Side-chain preferences of a minibinder against an Aquimarina cupin protein

A phenylalanine on a helix near the C-terminus marked the site studied on the target, a cupin domain-containing protein from Aquimarina. In the starting model, both helices of a 63-residue minibinder gathered around its ring, and the second helix continued across a largely nonpolar surface. Every effect on binding described here was derived from modeled structures, so structures and outcomes alike should be read as predictions rather than measurements.

Target sequence: MKQQLFYNPINKESIRILKNAVEAGAERIVIEVKLGPNGGNPIHYHKKITEHFFPLEGTLGLHFNGKEVNLNPGEDLAVLPYDNHRFYNPSKAEFISFKVIITPPIESFEWFLKAQFGLVNDGRVFSALQLPKNPLHLLVLLKWGDTQTKSIFYSLAQPLLKLGYIIAKIFGVERKLKLRHC

Starting binder sequence: MVFLKREDGGPPDLAELFERFFRLKKQYPEDSPEYDEMAEEAQDTFAEKVAGFYAIVIKFFLN

Folding the sequences together gives this model.
């Protein structure tokens, strides 16, 4: 029973899903992350999930509601819904690893994790912020990942984002992303 | 194969794109290769029509 490894060459990030959202009696998603030097993601928040971070090897950097936090093995930090955050590897030379426990176990968030790696490996993202080259892909990923940005422009765009997701569904984008990557 | 272009080979505008897609989707089963090709053409056409707007949106994300 081997968990599939997902790898992103842009930031040298890999994840392994240790507990998935669809198992009978699932109470959480558990992933193990390995992250290369200078790796990390953009600042964002989620409306529905808690992400609980546990460093395994090395120091994990977290932006957490405007503050920079370093976590070492034995320490932990829970990022609650609406907490503005990003994770990063503060080392310029070493890989780090950490575990993330995600509650509740939302199946579409698991689709987001898989499809994001899939699009990178298909060459369908720009390297900057790893944004999809296809805007319909972005709209599906933002929905699946419950990915929000604290910005007045993002807030004002909400009706357009909803319409765009409906358009993506009409053209079969969601179905194809699930079939290809999930 | 070409499903959604105008008779002169040019791309439709957005209103024409949706009209043609909804009309043609009734003719092909959703699990058919023709439906998949038509849907992919619709995705590409839509992305091209909004490419300038998307470039502006990307600039705001990058600040």
């Amino acid at each position: 029973m081997k968990q599939q490894l997902f790898y992103n060459p842009i930031n040298k990030e890999s994840i392994r899903i240790l507990k998935n959202a669809v198992e009978a009696g699932a109470e959480r998603i558990v992933i193990e992350v390995k992250l290369g030097p200078n790796g990390g993601n953009p600042i964002h928040y989620h409306k529905k999930i808690t992400e609980h971070f546990f460093p395994l090897e090395g120091t994990l950097g977290l932006h957490f509601n405007g503050k920079e936090v370093n976590l070492n093995p034995g320490e932990d930090l829970a990022v609650l819904p609406y907490d503005n955050h990003r994770f990063y590897n503060p080392s310029k030379a070493e890989f780090i690893s950490f575990k993330v426990i995600i509650t509740p176990p939302i199946e579409s968030f698991e689709w987001f994790l898989k499809a994001q790696f899939g699009l990178v490996n298909d060459g369908r993202v720009f390297s900057a912020l790893q944004l999809p080259k296809n805007p319909l892909h972005l709209l599906v990923l933002l929905k699946w990942g419950d990915t929000q940005t604290k910005s007045i422009f993002y807030s004002l765009a909400q009706p357009l984002l909803k319409l765009g997701y409906i358009i993506a569904k009409i053209f079969g984008v969601e179905r194809k992303l699930k079939l290809r990557h999930c | 194969m070409v499903f959604l272009k105008r008779e002169d080979g040019g791309p439709p505008d957005l209103a024409e794109l949706f009209e043609r897609f909804f009309r043609l989707k009734k003719q092909y089963p959703e699990d058919s290769p023709e439906y998949d090709e038509m849907a992919e053409e619709a995705q590409d056409t839509f992305a091209e029509k909004v490419a300038g707007f998307y470039a502006i949106v990307i600039k705001f994300f990058l600040n």

That phenylalanine, Phe171, formed a hydrophobic patch with target Ile167 and Ile170. The binder covered it with Leu17, Phe18, Phe21 and Phe22 from helix 1, and with Ala42 and Phe46 from helix 2. Farther along, binder Tyr54 lay beside target Pro132 and Pro135, and the binder's C-terminal end reached target Phe153 and Leu129. Each mutant was made from the best design so far and compared with it.

The first mutant combined F53L, in helix 2, with L62F, in the C-terminal loop. Binder Phe53 had rested on target Leu160, and Leu62 on target Leu129. The pair was predicted to bind more tightly, and both mutations were carried forward. Leu53 made no persistent contact with the target and Phe62 only grazed Leu129, so the contacts did not explain the gain, nor could it be assigned to either mutation.

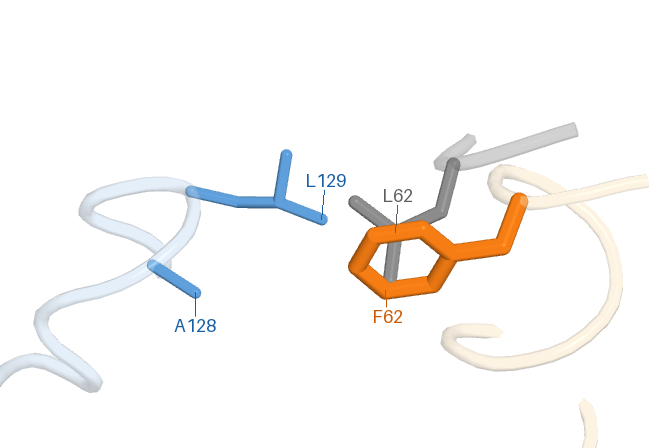
The L62F mutation beside target Ala128 and Leu129, with the old side chain in gray, the new one in orange and target residues in blue. Here and below, any dashes link polar atoms that lie close in one sampled model; the discussion ignores those that don't recur across predictions.

Next, E40D shortened an acidic side chain in helix 2 that had formed a salt bridge with target Lys176. Predicted binding was essentially unchanged, and Glu40 stayed. Aspartate made the same salt bridge, which suggested that the flexible lysine could meet a carboxylate at either length.

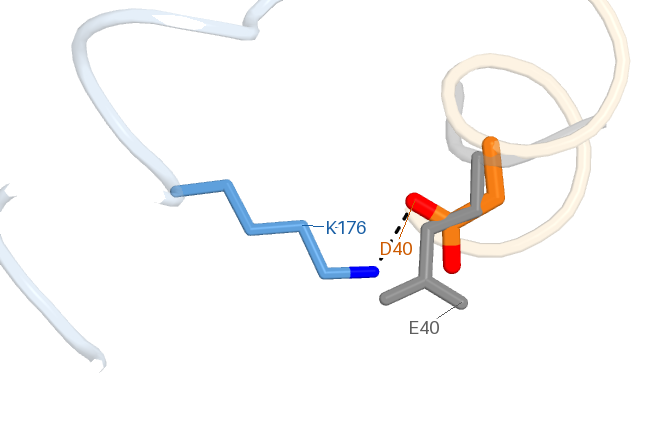
The E40D mutation with target Lys176.

The third mutant carried V2P and Q43E. Binder Val2, in the N-terminal loop, had no regular partner on the target, whereas Gln43 in helix 2 lay against target Leu136, Phe171 and Val173 and hydrogen-bonded to the Phe171 backbone. The mutant was predicted to bind about as tightly as before and was set aside. Pro2 likewise had no lasting contact. Glu43 kept Leu136 and Val173 but exchanged Phe171 for a hydrogen bond to target Asn134 and a salt bridge with Lys176. Binder Glu40 lost its own bridge to that lysine, so gains and losses may have cancelled.

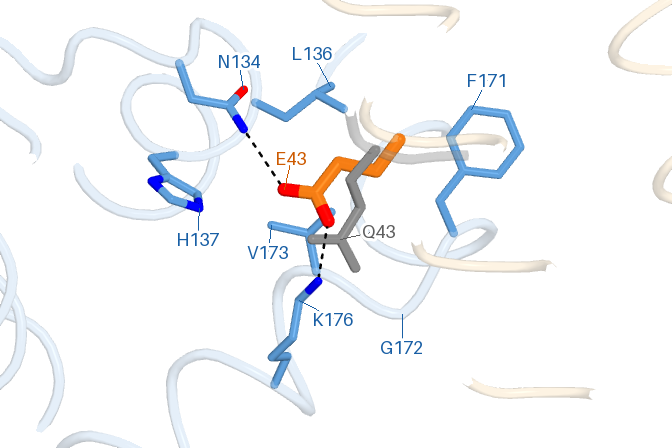
The Q43E mutation among target Asn134, Leu136, Phe171, Val173 and Lys176.

In helix 1, L17Y and F18Y were introduced together. Both original residues had touched target Phe171, and Phe18 had also touched Ile167. This mutant was predicted to bind far more weakly and was discarded. It could not be placed reliably on the target, leaving no new contacts to interpret. Extra bulk at position 17, or the cost of burying either hydroxyl in a nonpolar patch, could have been responsible.

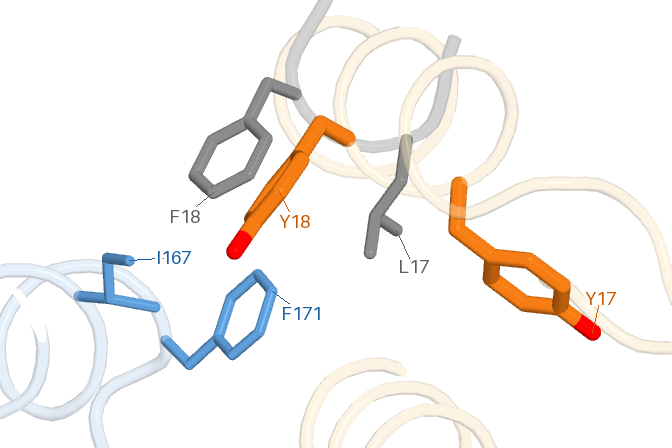
The L17Y and F18Y mutations with target Ile167 and Phe171.

F18Y was then paired with K25R, again replacing the ring that lay on target Ile167 and Phe171, along with a helix 1 lysine that had no stable target contact. Much weaker binding was predicted, and neither mutation was kept. Tyr18 lost both former partners and merely brushed target Ile170, while Arg25 did not engage the target. Since this mutant and the previous one shared F18Y, a poorly accommodated hydroxyl was the simplest explanation, although that mutation was never tested alone.

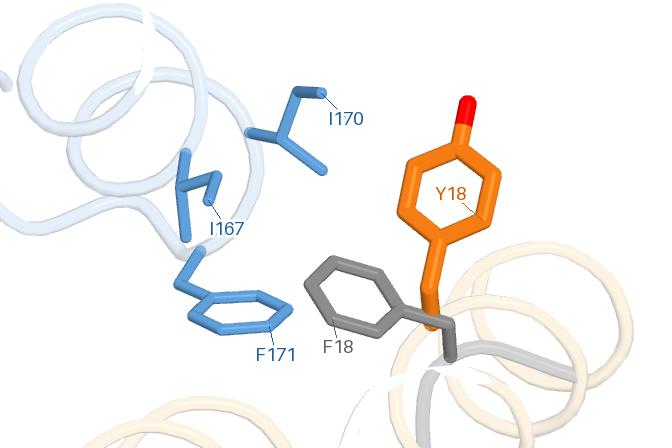
The F18Y mutation near target Ile167, Ile170 and Phe171.

With Q43T, a short, branched residue replaced the glutamine that had contacted target Leu136, Val173 and Phe171, including the Phe171 backbone. The mutant was predicted to bind more tightly and became the best design so far. Thr43 retained Val173 and made a backbone hydrogen bond with target Asn134. Elsewhere, binder Glu40 gained a salt bridge with target Arg124, Tyr54 met target Asn134, and Phe60 settled on target Phe153. Changes spread this widely suggested that a side chain shorter than glutamine or glutamate let helix 2 sit better along its length.

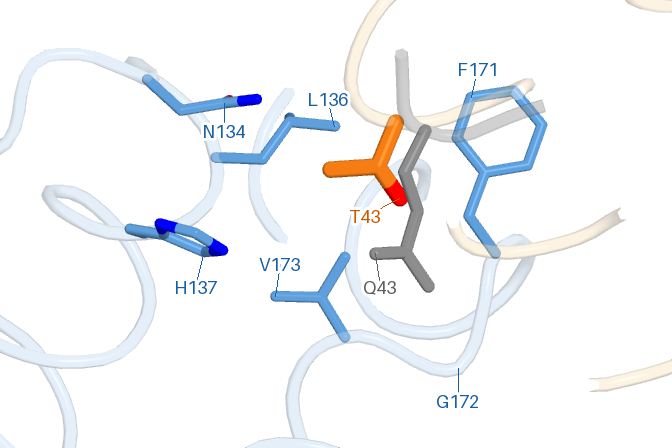
The Q43T mutation among target Asn134, Leu136, Phe171 and Val173.

Two alanines of helix 2 were changed next, by A42Y and A47D. Ala42 had packed against target Phe171, and Ala47 against target Asn134 and Pro135. The prediction was for far weaker binding, so both alanines remained. No dependable bound arrangement emerged. A tyrosine may have been too large for the space beside Phe171, or an aspartate costly to strip of water, but the two effects could not be separated.

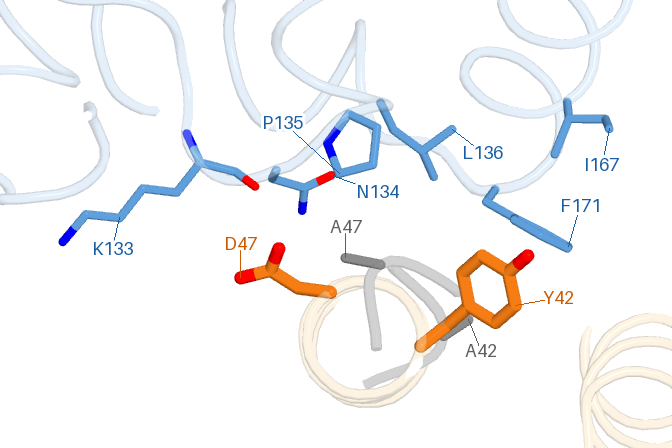
The A42Y and A47D mutations with target Lys133, Asn134, Pro135, Leu136, Ile167 and Phe171.

The single mutation F21M replaced a helix 1 ring that had covered target Ile170 and Phe171. The resulting design was predicted to bind much more weakly and was dropped. Its position on the target was uncertain. Because methionine is also nonpolar, the loss suggested that this position depended on the broad, rigid face of an aromatic ring as well as on hydrophobicity.

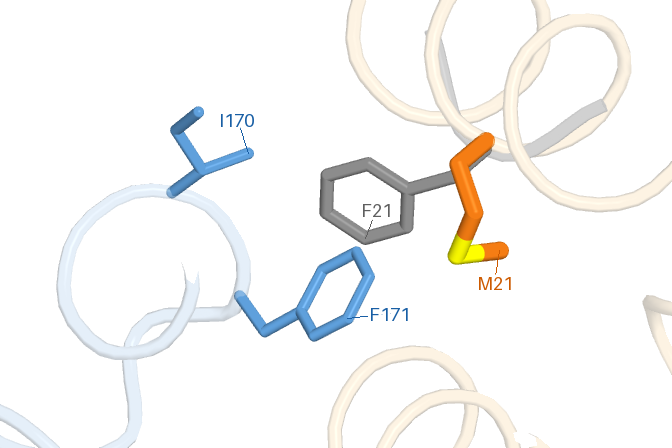
The F21M mutant laid onto the earlier design's pose, beside target Ile170 and Phe171.

At the end of helix 2, F61V altered a residue that had touched target Phe153, Tyr154, Ala157 and Leu161. Tighter binding was predicted, and Val61 joined the retained mutations. Valine reached only Phe153 and Tyr154, but its neighbors adjusted. Binder Leu53 came onto target Leu160, and Phe62 gave up target Leu131 while gaining Leu142 and Tyr154. The smaller side chain probably allowed the surrounding residues to fit more closely, outweighing the contacts it surrendered.

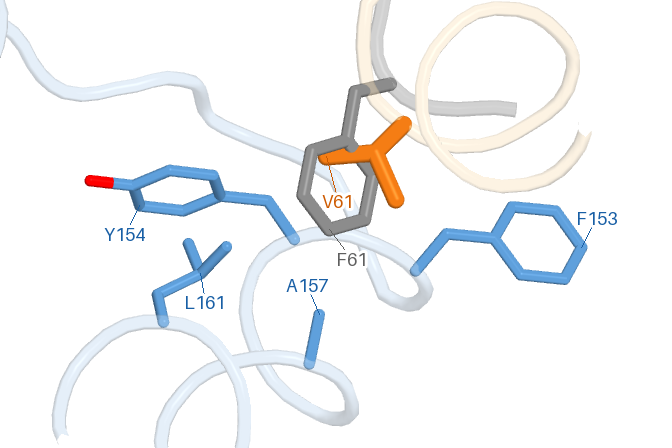
The F61V mutation with target Phe153, Tyr154, Ala157 and Leu161.

F21Y added a hydroxyl to the binder ring lying over target Ile170 and Phe171. This made little difference to predicted binding, and Phe21 was retained. Tyrosine preserved both contacts and added a hydrogen bond to the Ile170 backbone, whose benefit may have been offset by the loss of bonds to water. Set beside the methionine result, this supported a preference for an aromatic ring.

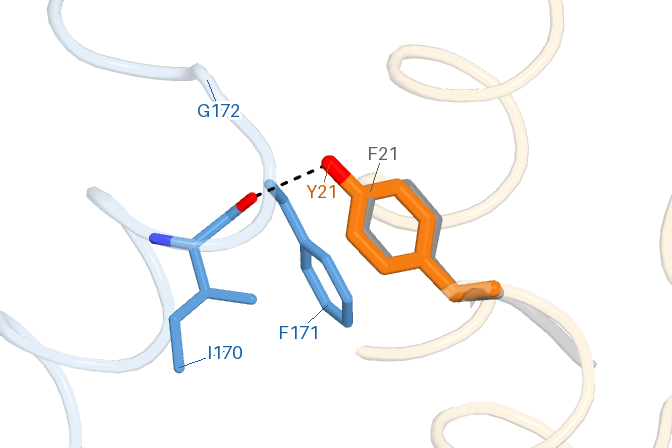
The F21Y mutation beside target Ile170, Phe171 and Gly172.

The following mutant, D36E, lengthened the helix 2 residue that had formed a salt bridge with target Arg175. It was predicted to bind about equally well and was not adopted. Glu36 lost the bridge and made only glancing contact with target Lys176. The original ion pair therefore seemed to contribute little, as is common for salt bridges exposed to water.

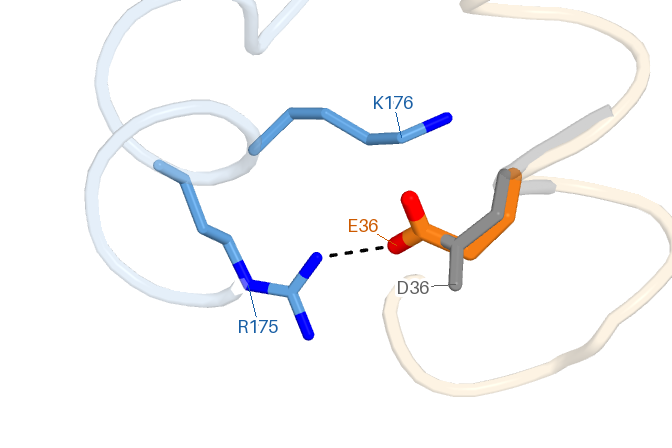
The D36E mutation with target Arg175 and Lys176.

Y35L and Y54E together replaced both tyrosines of helix 2. Tyr35 had only skimmed target Ile170, while Tyr54 had hydrogen-bonded to the backbone of target Pro132 and lain against Asn134, Pro135 and Leu138. Predicted binding weakened sharply, and the tyrosines were kept. The mutant had no trustworthy placement on the target. Y54E was the likelier cause, because it put a charge where a ring had met proline and leucine, but a contribution from Y35L could not be excluded.

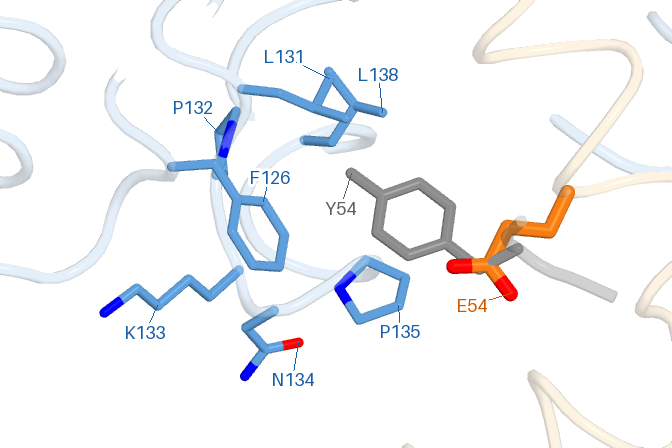
The Y54E mutation among target Phe126, Leu131, Pro132, Asn134, Pro135 and Leu138.

In the middle of helix 2, F46T changed the residue that had spanned target Leu136, Ile167 and Phe171. The mutant was predicted to bind far more weakly and went no further. Modeling gave no clear binding mode. Threonine, being small and partly polar, presumably could not fill the hydrophobic space between those target side chains.

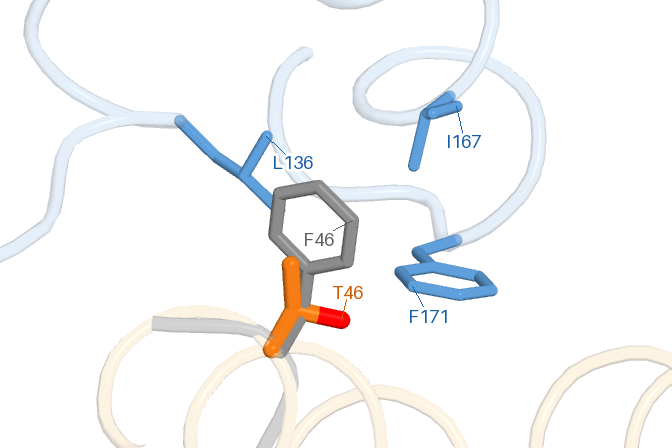
The F46T mutation with target Leu136, Ile167 and Phe171.

Near the end of the same helix, F60Y modified a ring that had rested on target Phe153. No appreciable change in binding was predicted, and Phe60 stayed. Tyr60 held the same contact, suggesting that the hydroxyl could be accommodated but had nothing to add.

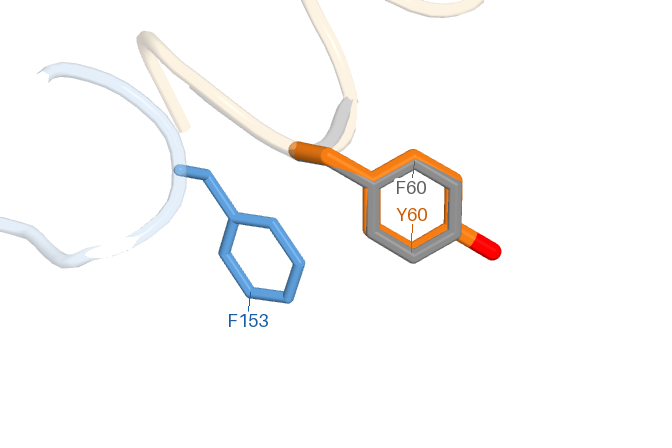
The F60Y mutation beside target Phe153.

Another mutant combined A47E with the reversion V61F. Binder Ala47 had touched target Asn134 and Pro135, and Val61 had touched target Phe153 and Tyr154. The combination was predicted to bind more weakly and was not kept. Glu47 formed a salt bridge with target Arg124, lay against Lys133 and Asn134, and hydrogen-bonded to Asn134, while Phe61 met target Phe153 and Ala157. Binder Phe46 and Val50 also gained target Pro135, and Ile58 gained Phe126. Against this, binder Glu40 lost Arg124, Leu53 lost Leu160, and Phe62 lost Leu138. The new salt bridge thus replaced an existing one. Undoing the favorable F61V mutation could plausibly account for the decline, leaving the effect of Glu47 itself unresolved.

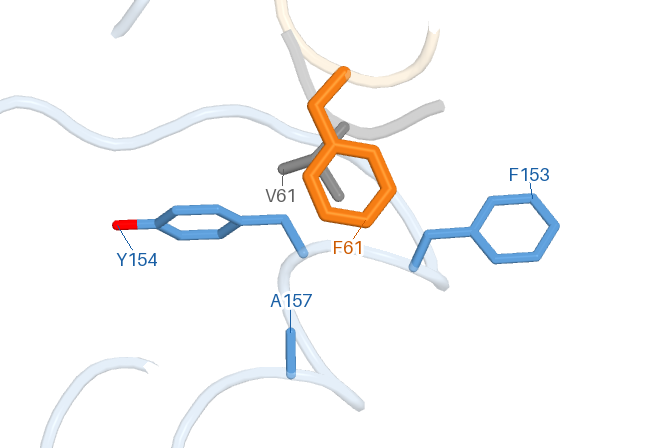
The V61F mutation with target Phe153, Tyr154 and Ala157.

The best design overall carried Q43T, F53L, F61V and L62F. It was predicted to bind far more tightly than the starting design, and its interface was modeled with confidence.

Final binder sequence: MVFLKREDGGPPDLAELFERFFRLKKQYPEDSPEYDEMAEEATDTFAEKVAGLYAIVIKFVFN

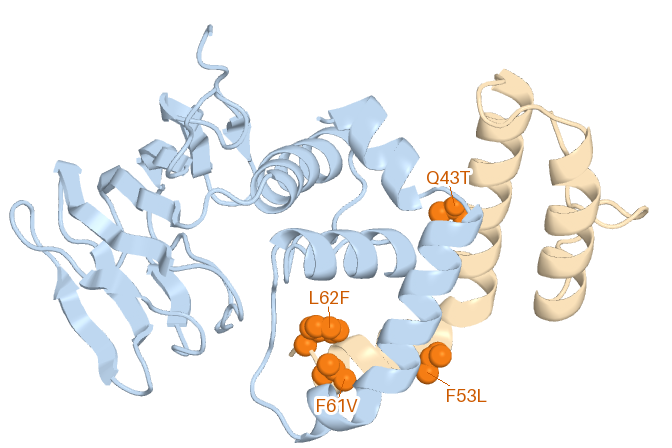
The whole final complex, with the target in pale blue, the binder in pale orange and the side chains that differ from the start as orange spheres.

Taken together, the predictions favored a close hydrophobic cover over target Ile167, Ile170 and Phe171, built on binder Phe18, Phe46 and an aromatic ring at position 21, with Leu17 and a small Ala42 alongside. Around target Pro132 to Leu138, they favored threonine at binder position 43, in a design that kept Ala47 and Tyr54. Near target Phe153 and Tyr154, valine suited binder position 61 better than phenylalanine, with Leu53 and Phe62 on neighboring nonpolar surface, and position 60 accepted either phenylalanine or tyrosine. Binder positions 36 and 40, near the target's basic residues, tolerated either aspartate or glutamate.

The clearest changes to avoid, on these predictions, were the loss of the ring at binder position 21 or 46. Evidence from paired mutations also argued against tyrosine at position 18 and, less directly, against added bulk at 17 or 42 and acidic residues at 47 or 54. An additional hydrogen bond or salt bridge was no assurance of tighter predicted binding, and the single mutations that helped both introduced smaller side chains that appeared to improve the fit of the residues around them.